# Side-chain swaps in a minibinder against a transketolase C-terminal domain

The binder covers a surface where strands, a helix and neighbouring loops of the target meet, with a largely nonpolar centre and a more polar rim. The target is a transketolase C-terminal domain-containing protein from a Treponema endosymbiont of Eucomonympha sp., and the sequence shown may be just one domain of it.

Target sequence: MYHESHPFSVGKSIEIKPCRDIAIFSMGSILPEVVSAALKLQERHINARVINVHTLKPIDKEAVIKAASETRILFSVEEHTVFGGLGGIIAEILAETGAGVKLKRIGLPDSFAAGYGSVQDVRRMNCLDSDSIFTVIYKSIEGEI

Starting binder, 66 residues: SRSEREAILEEERQFFYETIEFFDRLIEKAEEKGNKKKAKTVEEMKERFKEQFKKNYPELVEELSQ

Here is the predicted structure of the unmutated complex.
């Protein structure tokens, strides 16, 4: 779970890349890996909307609803377990609004208090580097087409 | 509290500069390879990020304009 919120920036998110095929919600410092993955998807003619999320409480619900109505599949990417974090909140919004769009959540497995190496090492070990993110997204889209 | 707010602002400032450095490296790489379309796409992403970040954190606007 993201342990902090930004009370002065209520419901803020940033649509960094505006596209209509799929939408990727990114939270925190993982954004560069998400941007790199989106550029790789673009080379394969898959245009991904990229939305940077700064707050979970409150979440930018409008950005989620808009993406759900305009794209085929939603993805969430976070350096956190997918339970109770960004992906969990998006899933709750989709369920409450009845949106029929698929959500694939990308994040850390449940973890224990083991030491981690450098940020890049941890990302590769947990499949959160740009190549891994691209692969998960690309395979998810192939399953839908 | 004020000290909690200042810590949040410092984290966001670091995130901003790290993200801008990342965009600049991508733009430079794209320009080195002659990929004008990619460079333009990343430039547009960078500018959208800057505009919205400054809107979200007006306390940092003067600093981030330098």
């Amino acid at each position: 779970m993201y342990h902090e919120s930004h009370p002065f920036s209520v419901g803020k998110s940033i649509e960094i890349k505006p596209c209509r095929d799929i939408a990727i919600f990114s939270m925190g410092s993982i954004l560069p890996e998400v941007v790199s993955a989106a550029l790789k998807l673009q080379e394969r003619h898959i245009n991904a909307r990229v939305i940077n999320v700064h707050t979970l409480k409150p979440i930018d619900k409008e950005a989620v609803i808009k993406a759900a109505s305009e794209t085929r599949i939603l993805f969430s990417v976070e350096e956190h377990t997918v339970f109770g974090g960004l992906g969990g909140i998006i899933a709750e919004i989709l369920a409450e609004t009845g949106a029929g769009v698929k959500l694939k959540r990308i994040g850390l497995p449940d973890s224990f208090a083991a030491g981690y190496g450098s940020v890049q090492d941890v990302r590769r070990m947990n499949c959160l580097d740009s190549d891994s993110i691209f692969t998960v997204i690309y395979k998810s889209i192939e399953g839908e087409i | 509290s004020r000290s909690e707010r200042e810590a949040i602002l410092e984290e966001e400032r670091q995130f901003f500069y790290e993200t801008i450095e990342f965009f600049d490296r991508l733009i430079e790489k794209a320009e080195e390879k002659g990929n004008k379309k990619k460079a333009k796409t990343v430039e547009e992403m960078k500018e959208r990020f800057k505009e919205q970040f400054k809107k979200n954190y007006p306390e940092l606007v003067e600093e981030l304009s330098q």

All structures and outcomes below come from a structural model and, though plausible, have not been verified by experiment.

On the target, I14 and I16 lie in a strand, L31, P32, V35 and L39 in a helix, and F8, K12, P18 and H54 in loops. The binder lays two helices across this surface. Each design is made from, and compared with, the best sequence so far, called the template.

## 1. Positions 11 and 22

The first design makes two swaps in the binder's first helix, E to N at position 11 and F to T at position 22. E11 has no steady target contact, while F22 rests on the target's P32 and V35.

The pair is predicted to impair binding severely, and the model cannot place the binder reliably. The likely cause is that a small, polar threonine cannot cover this nonpolar patch, although the swaps are not separated here.

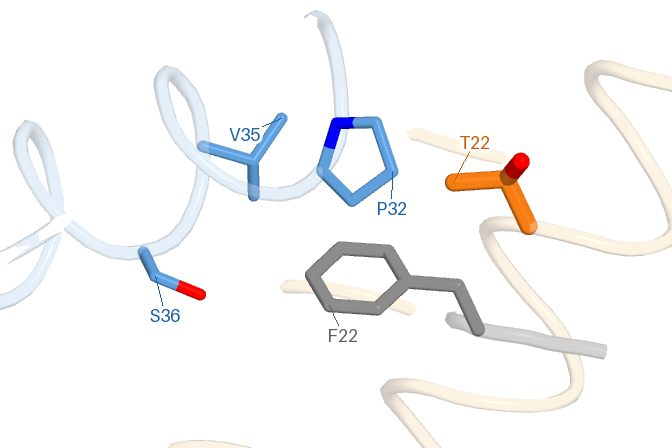
F to T at position 22 near the target's P32, V35 and S36, with the old side chain gray, the new one orange and target residues blue. Throughout, dashed lines are the polar contacts of just the one model drawn; only those that persist from model to model count as bonds in the text.

## 2. Position 17

Y to R at position 17 replaces a first-helix aromatic that makes no lasting contact with the target. Predicted binding is essentially unchanged, and the template stays. Arginine also remains clear of the target, which probably explains the tolerance.

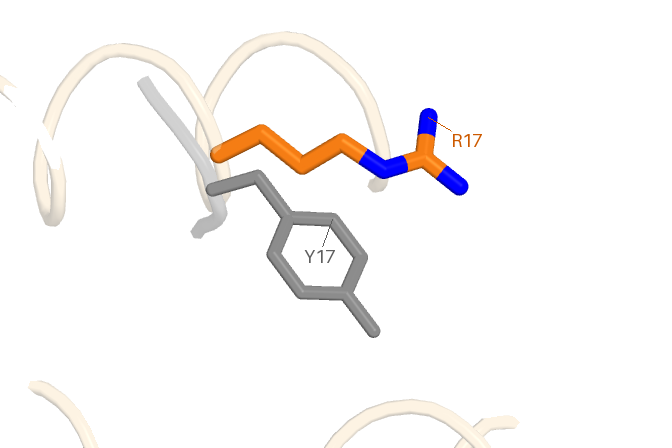
Y to R at position 17, with no target residue close enough to draw.

## 3. Positions 37 and 38

In the second helix, K to R at position 37 accompanies K to T at position 38. K37 has no steady partner, and K38 only grazes the target's L39 and E43.

The design is expected to neither help nor hurt and is not kept. R37 now lies against the target's Q42, and T38 against L39. These contacts sit at the edge of the site, where they may be too exposed to add much.

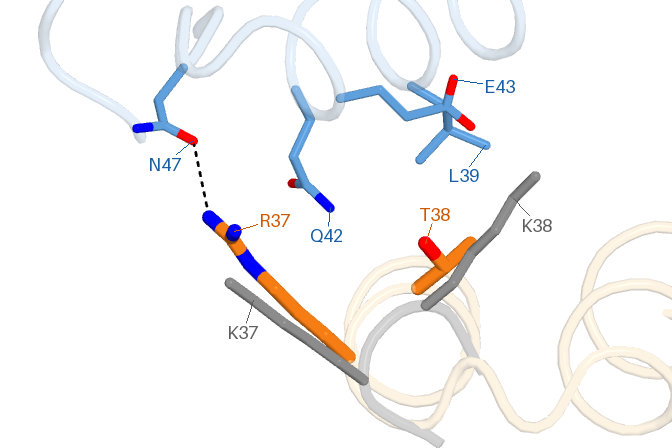
K to T at position 38 and K to R at position 37, near the target's L39, Q42, E43 and N47.

## 4. Position 22

F to W at position 22 enlarges the ring that covers the target's P32 and V35. This swap is expected to reduce affinity sharply, and no dependable binding mode emerges. Tryptophan is probably too bulky for the space. Together with the threonine design, this suggests that the site needs a nonpolar group of about phenylalanine's size.

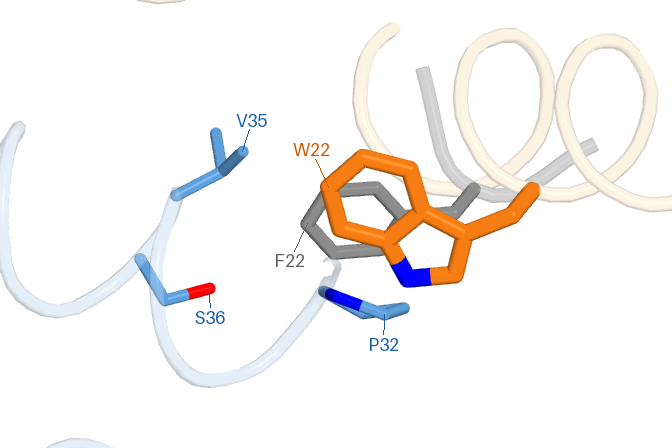
F to W at position 22 beside the target's P32, V35 and S36.

## 5. Positions 11 and 45

This design combines E to R at position 11 with M to T at position 45. E11 is free of steady contacts, whereas M45, in the second helix, reaches the target's I16, K17, V35 and L39.

It is predicted to bind far worse, with its placement on the target uncertain. Short, branched threonine probably cannot bridge the target's strand and helix as methionine does, but R11 may share the responsibility.

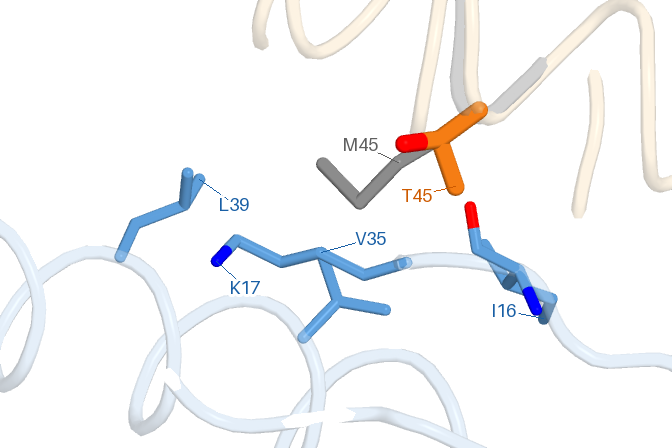
M to T at position 45, overlaid on the template's pose, with the target's I16, K17, V35 and L39.

## 6. Position 51

E to K at position 51 reverses the charge of a second-helix residue that does not steadily touch the target. The swap is expected to enhance affinity, and the design becomes the template. K51 finds no partner either, so contacts do not explain the gain. Longer-range electrostatics or an effect on the binder's own helix are possibilities.

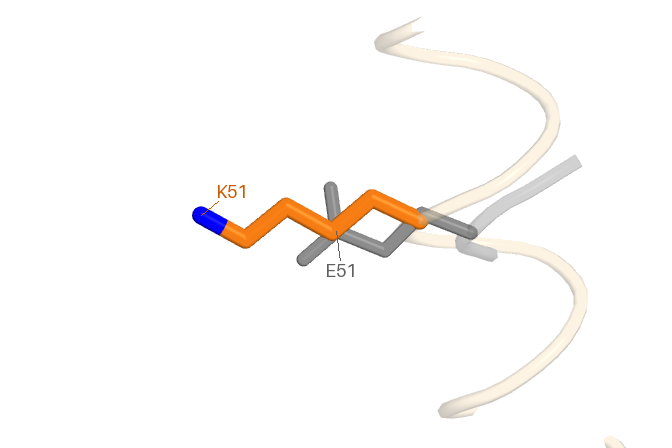
E to K at position 51, with no target residue within drawing range.

## 7. Position 45

M to L at position 45 exchanges one nonpolar side chain for another at the point where the binder meets the target's I16, K17, V35 and L39.

The change is expected to hurt greatly, and the model no longer settles on a bound arrangement. Leucine, like threonine, is branched and shorter than methionine. The site therefore seems to need reach and flexibility as well as hydrophobicity.

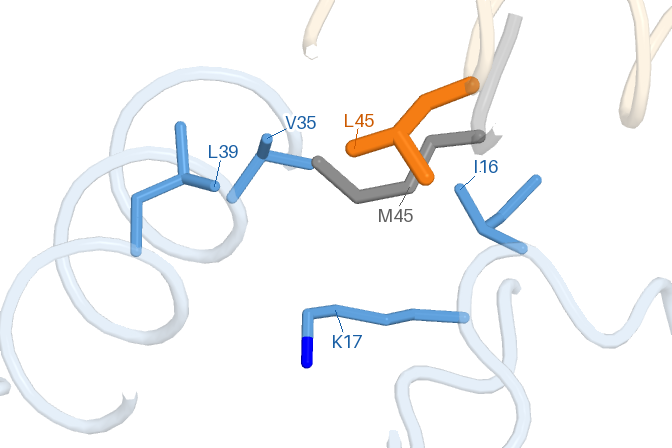
M to L at position 45 among the target's I16, K17, V35 and L39.

## 8. Position 31

E to K at position 31 alters a first-helix glutamate with no steady target contact. This design is predicted to bind better and takes over as the template, carrying both K31 and K51. The new lysine also stays off the target, so any benefit is presumably indirect, perhaps through the binder's charge distribution.

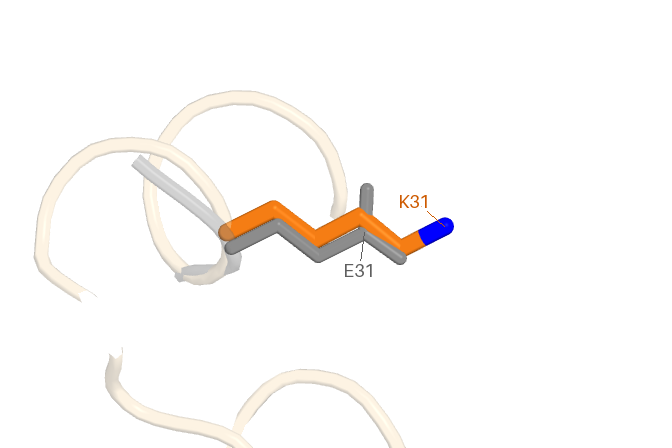
E to K at position 31, with no target residue near enough to show.

## 9. Positions 37 and 53

Two second-helix residues shrink, through K to S at position 37 and F to L at position 53. In the template, K37 brushes the target's Q42, and F53 sits against its I14 and H54.

The combination is expected to reduce affinity and is dropped. Neither new residue holds a target contact. The binder's E12 loses its hydrogen bond to H54, and its F15 shifts from the target's N52 and H54 to G28 and S29. The binder's R48 gains a hydrogen bond to the target's E15 backbone. Loss of the F53 ring plausibly unsettles the region around H54, though that swap is not tested alone.

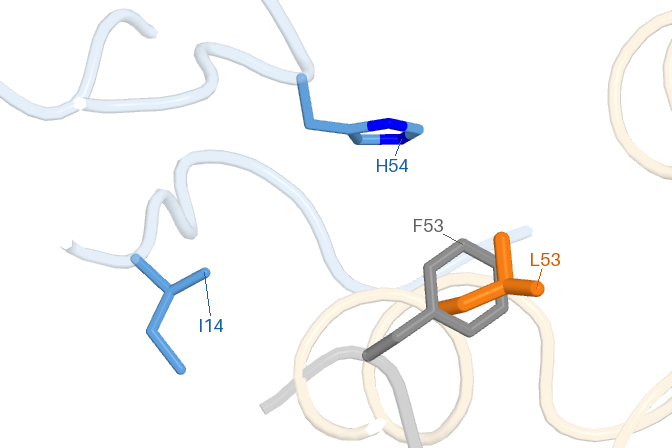
F to L at position 53 near the target's I14 and H54.

## 10. Position 43

E to K at position 43 reverses another second-helix charge that lacks a target partner. No real change in affinity is expected, and the template is retained. K43 likewise makes no steady contact, and the result suggests that added positive charge does not help everywhere.

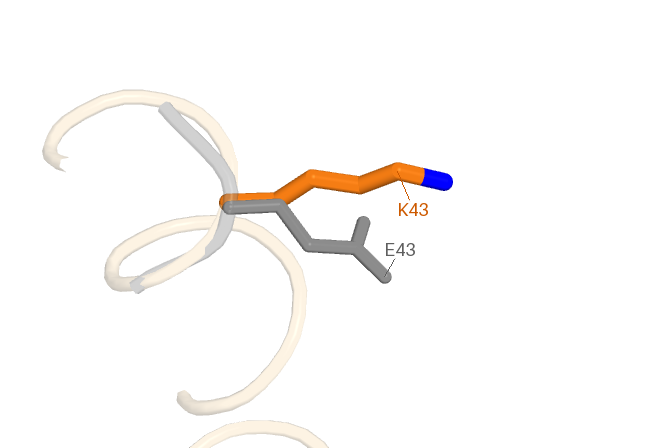
E to K at position 43, with no target residue close enough to draw.

## 11. Position 48

R to M at position 48 removes the charge from a second-helix side chain that leans on the target's P18. The swap is predicted to impair binding heavily.

M48 lies against the target's I16 instead. The binder's F15, F49 and K55 gain contacts with the target's S29, L31 and S9, respectively. However, the hydrogen bond from the binder's E12 to H54 disappears, as do the contacts of its R5 with F8 and its F15 with N52. Such distant changes suggest that arginine helps set the position of the whole binder.

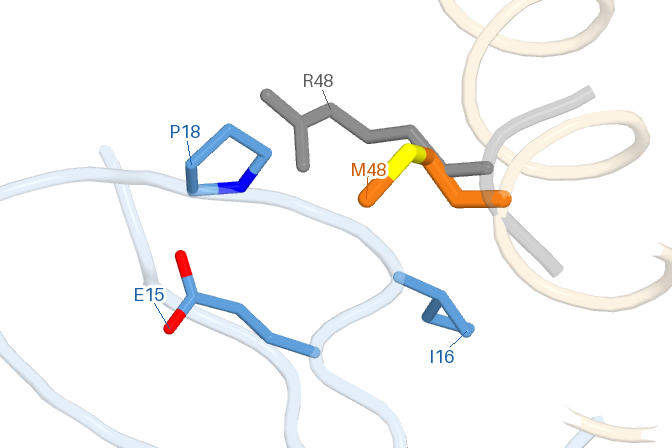
R to M at position 48 beside the target's E15, I16 and P18.

## 12. Position 23

F to W at position 23 enlarges a first-helix ring that touches the target's V35. A much lower affinity is expected, and the binder's location becomes uncertain. As at position 22, the larger ring probably crowds a snug site, either against the target or between the binder's helices.

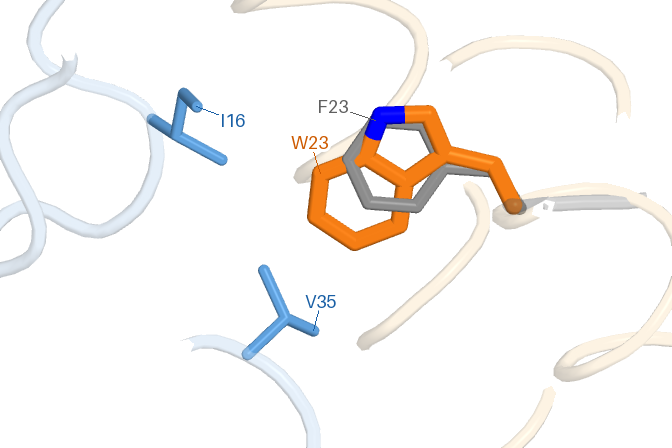
F to W at position 23, overlaid on the template's pose, with the target's I16 and V35.

## 13. Positions 19 and 57

T to I at position 19, in the first helix, is paired with Y to F at position 57, in the loop after the second. T19 makes only glancing contact with the target's L31, and Y57 lies against its K12 and H54.

Together the swaps are predicted to improve binding, and both enter the template. I19 settles onto L31 and P32, while F57 keeps only the H54 contact. The binder's R5 gains a hydrogen bond to the target's P7 backbone, and its I8 meets P7. Replacing a hydroxyl with hydrocarbon beside L31 and P32 is a plausible source of the gain, but the credit cannot be divided.

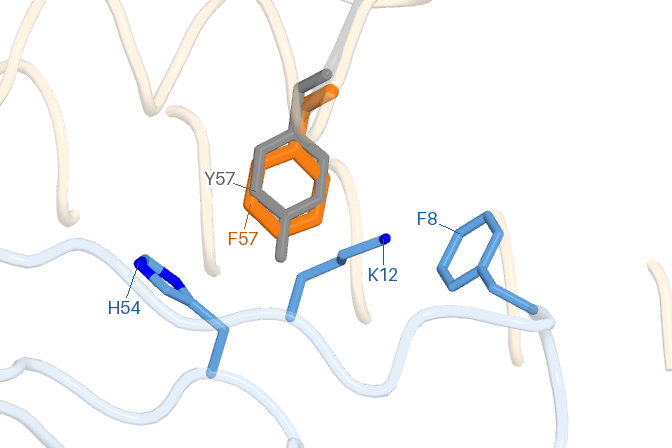
Y to F at position 57 near the target's F8, K12 and H54.

## 14. Position 29

K to E at position 29 makes a first-helix residue acidic at a spot with no steady target contact. The design is predicted to bind about as well as the template and is not adopted. E29 also stays away from the target, so its charge seems to matter little.

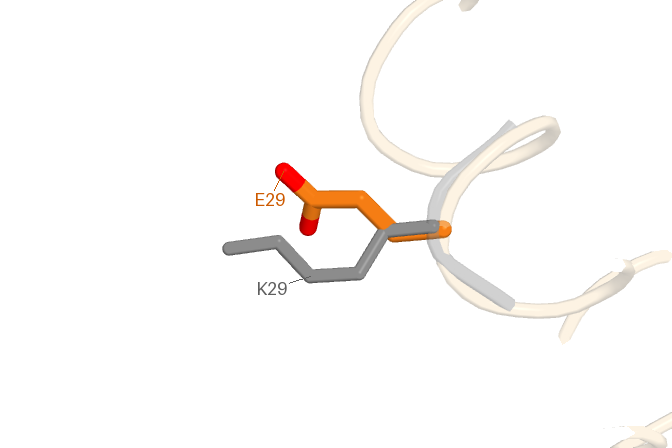
K to E at position 29, with no target residue within drawing range.

## 15. Position 38

K to V at position 38 replaces the lysine that skims the target's L39. Expected affinity holds level, so the lysine stays. V38 touches L39 just as lightly. The binder's T41 gains a hydrogen bond to the target's Q42 while its R5 loses the one to P7, and these may offset each other.

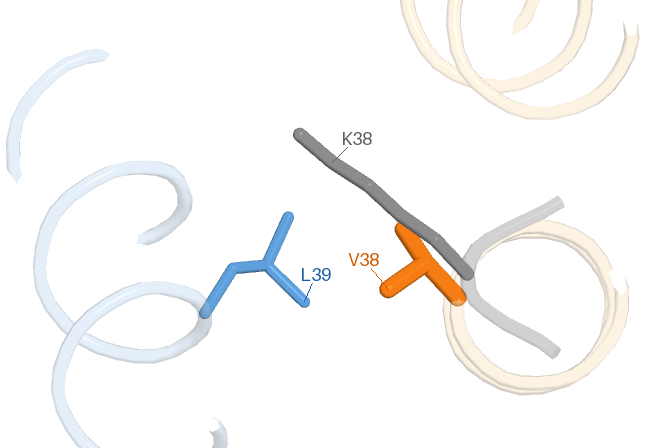
K to V at position 38 next to the target's L39.

## 16. Position 40

K to E at position 40 changes a second-helix residue with no lasting target contact. The predicted effect on binding is negligible, and the swap is set aside. E40 gains no partner, and the loss of contact between the binder's I8 and the target's P7 appears to cost little.

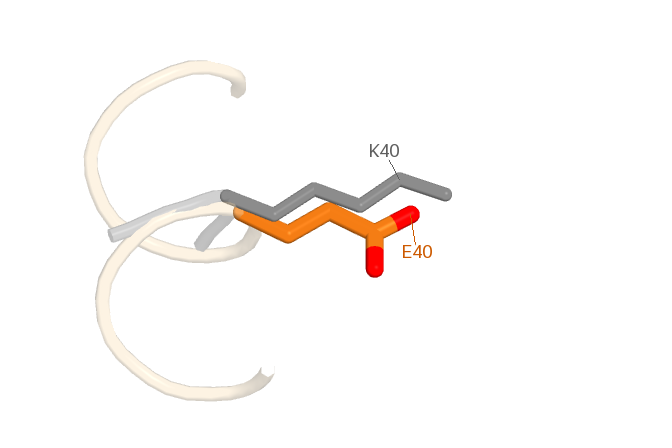
K to E at position 40, with no target residue near enough to show.

## 17. Position 28

E to R at position 28 replaces a first-helix glutamate that stands clear of the target. This is expected to leave affinity much as it is, and the template stands. R28 makes no steady contact. Contacts do not reveal why a similar charge reversal is favored at nearby position 31.

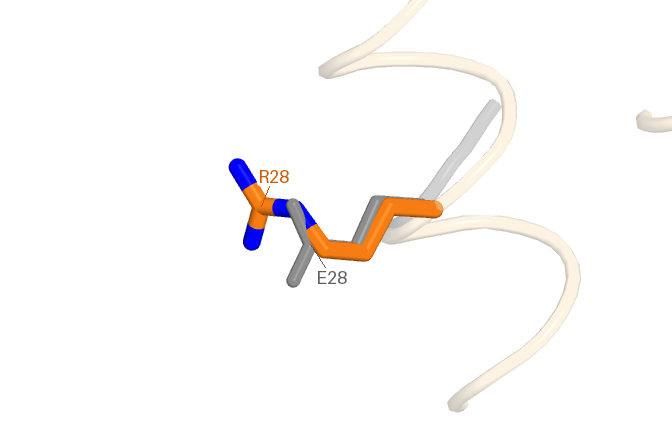
E to R at position 28, with no target residue close enough to draw.

## 18. Positions 37 and 43

K to R at position 37 and E to K at position 43 are combined, at sites where neither template residue steadily touches the target. The pair makes no appreciable difference to predicted binding and is not kept. Both new side chains stay off the target, and the binder's R5 no longer rests on P7. The outcome agrees with the earlier designs carrying each swap.

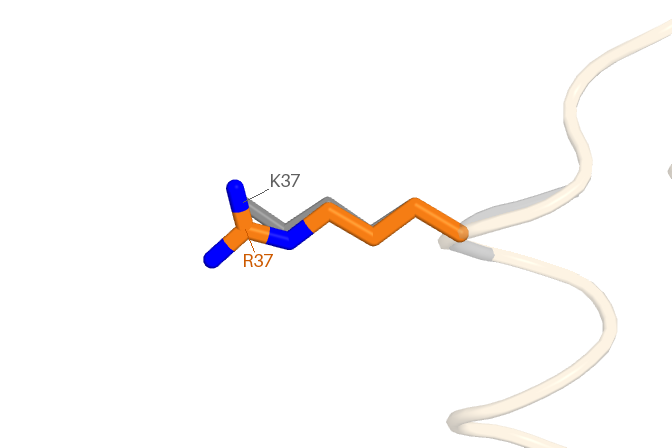
K to R at position 37, with no target residue within drawing range.

## 19. Positions 18 and 19

E to F at position 18 comes with I to R at position 19, both in the first helix. E18 lightly touches the target's S29, and I19 covers its L31 and P32.

This design is predicted to bind much worse, with no trustworthy placement on the target. Burying a charged arginine against nonpolar residues is the likely problem, although the bulk of F18 may contribute.

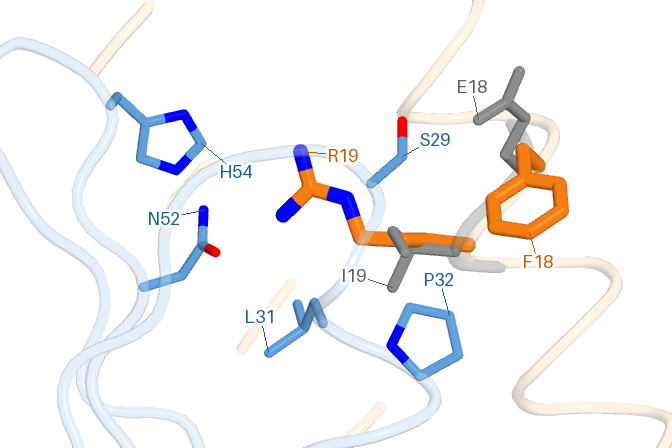
I to R at position 19 and E to F at position 18, overlaid on the template's pose, with the target's S29, L31, P32, N52 and H54.

## The resulting binder and the target's preferences

The best design overall is design 13, which carries E to K at positions 31 and 51, T to I at position 19 and Y to F at position 57. It is predicted to bind far better than the starting binder, and its interface is modelled with confidence.

Final sequence: SRSEREAILEEERQFFYEIIEFFDRLIEKAKEKGNKKKAKTVEEMKERFKKQFKKNFPELVEELSQ

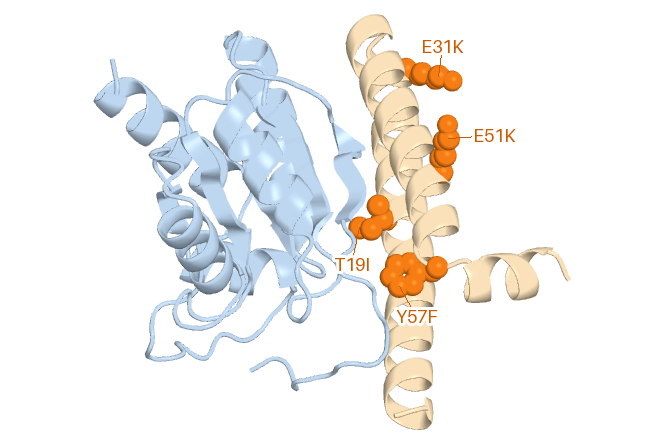
The final complex, with the target pale blue, the binder pale orange and side chains that differ from the start as orange spheres.

The predictions favor a closely fitted nonpolar centre. The target's L31, P32 and V35 suit isoleucine at binder position 19 and phenylalanine at 22 and 23. The space between its I16 and L39 calls for long, unbranched methionine at 45, with the binder's F49 covering I14 and I16 alongside.

Around the target's H54, the model places the binder's F15, F53 and F57 rings and a hydrogen bond from E12. At the rim it favors arginine at 48, against the target's I16 and P18. The binder's Q52, N56 and R5 hydrogen-bond to the target backbone at E15, S13 and P7, respectively, while its I8 and L9 cover F8. Apart from positions 48, 53 and 57, these roles rest on modelled contacts alone.

Lysine is favored at binder positions 31 and 51 for reasons the contacts leave open, while positions 17, 28, 29, 37, 38, 40 and 43 appear tolerant. The predictions argue against tryptophan at 22 or 23, leucine at 45 and methionine at 48. With less certainty, since these come from paired swaps, they also disfavor threonine at 22 or 45, leucine at 53 and arginine at 19.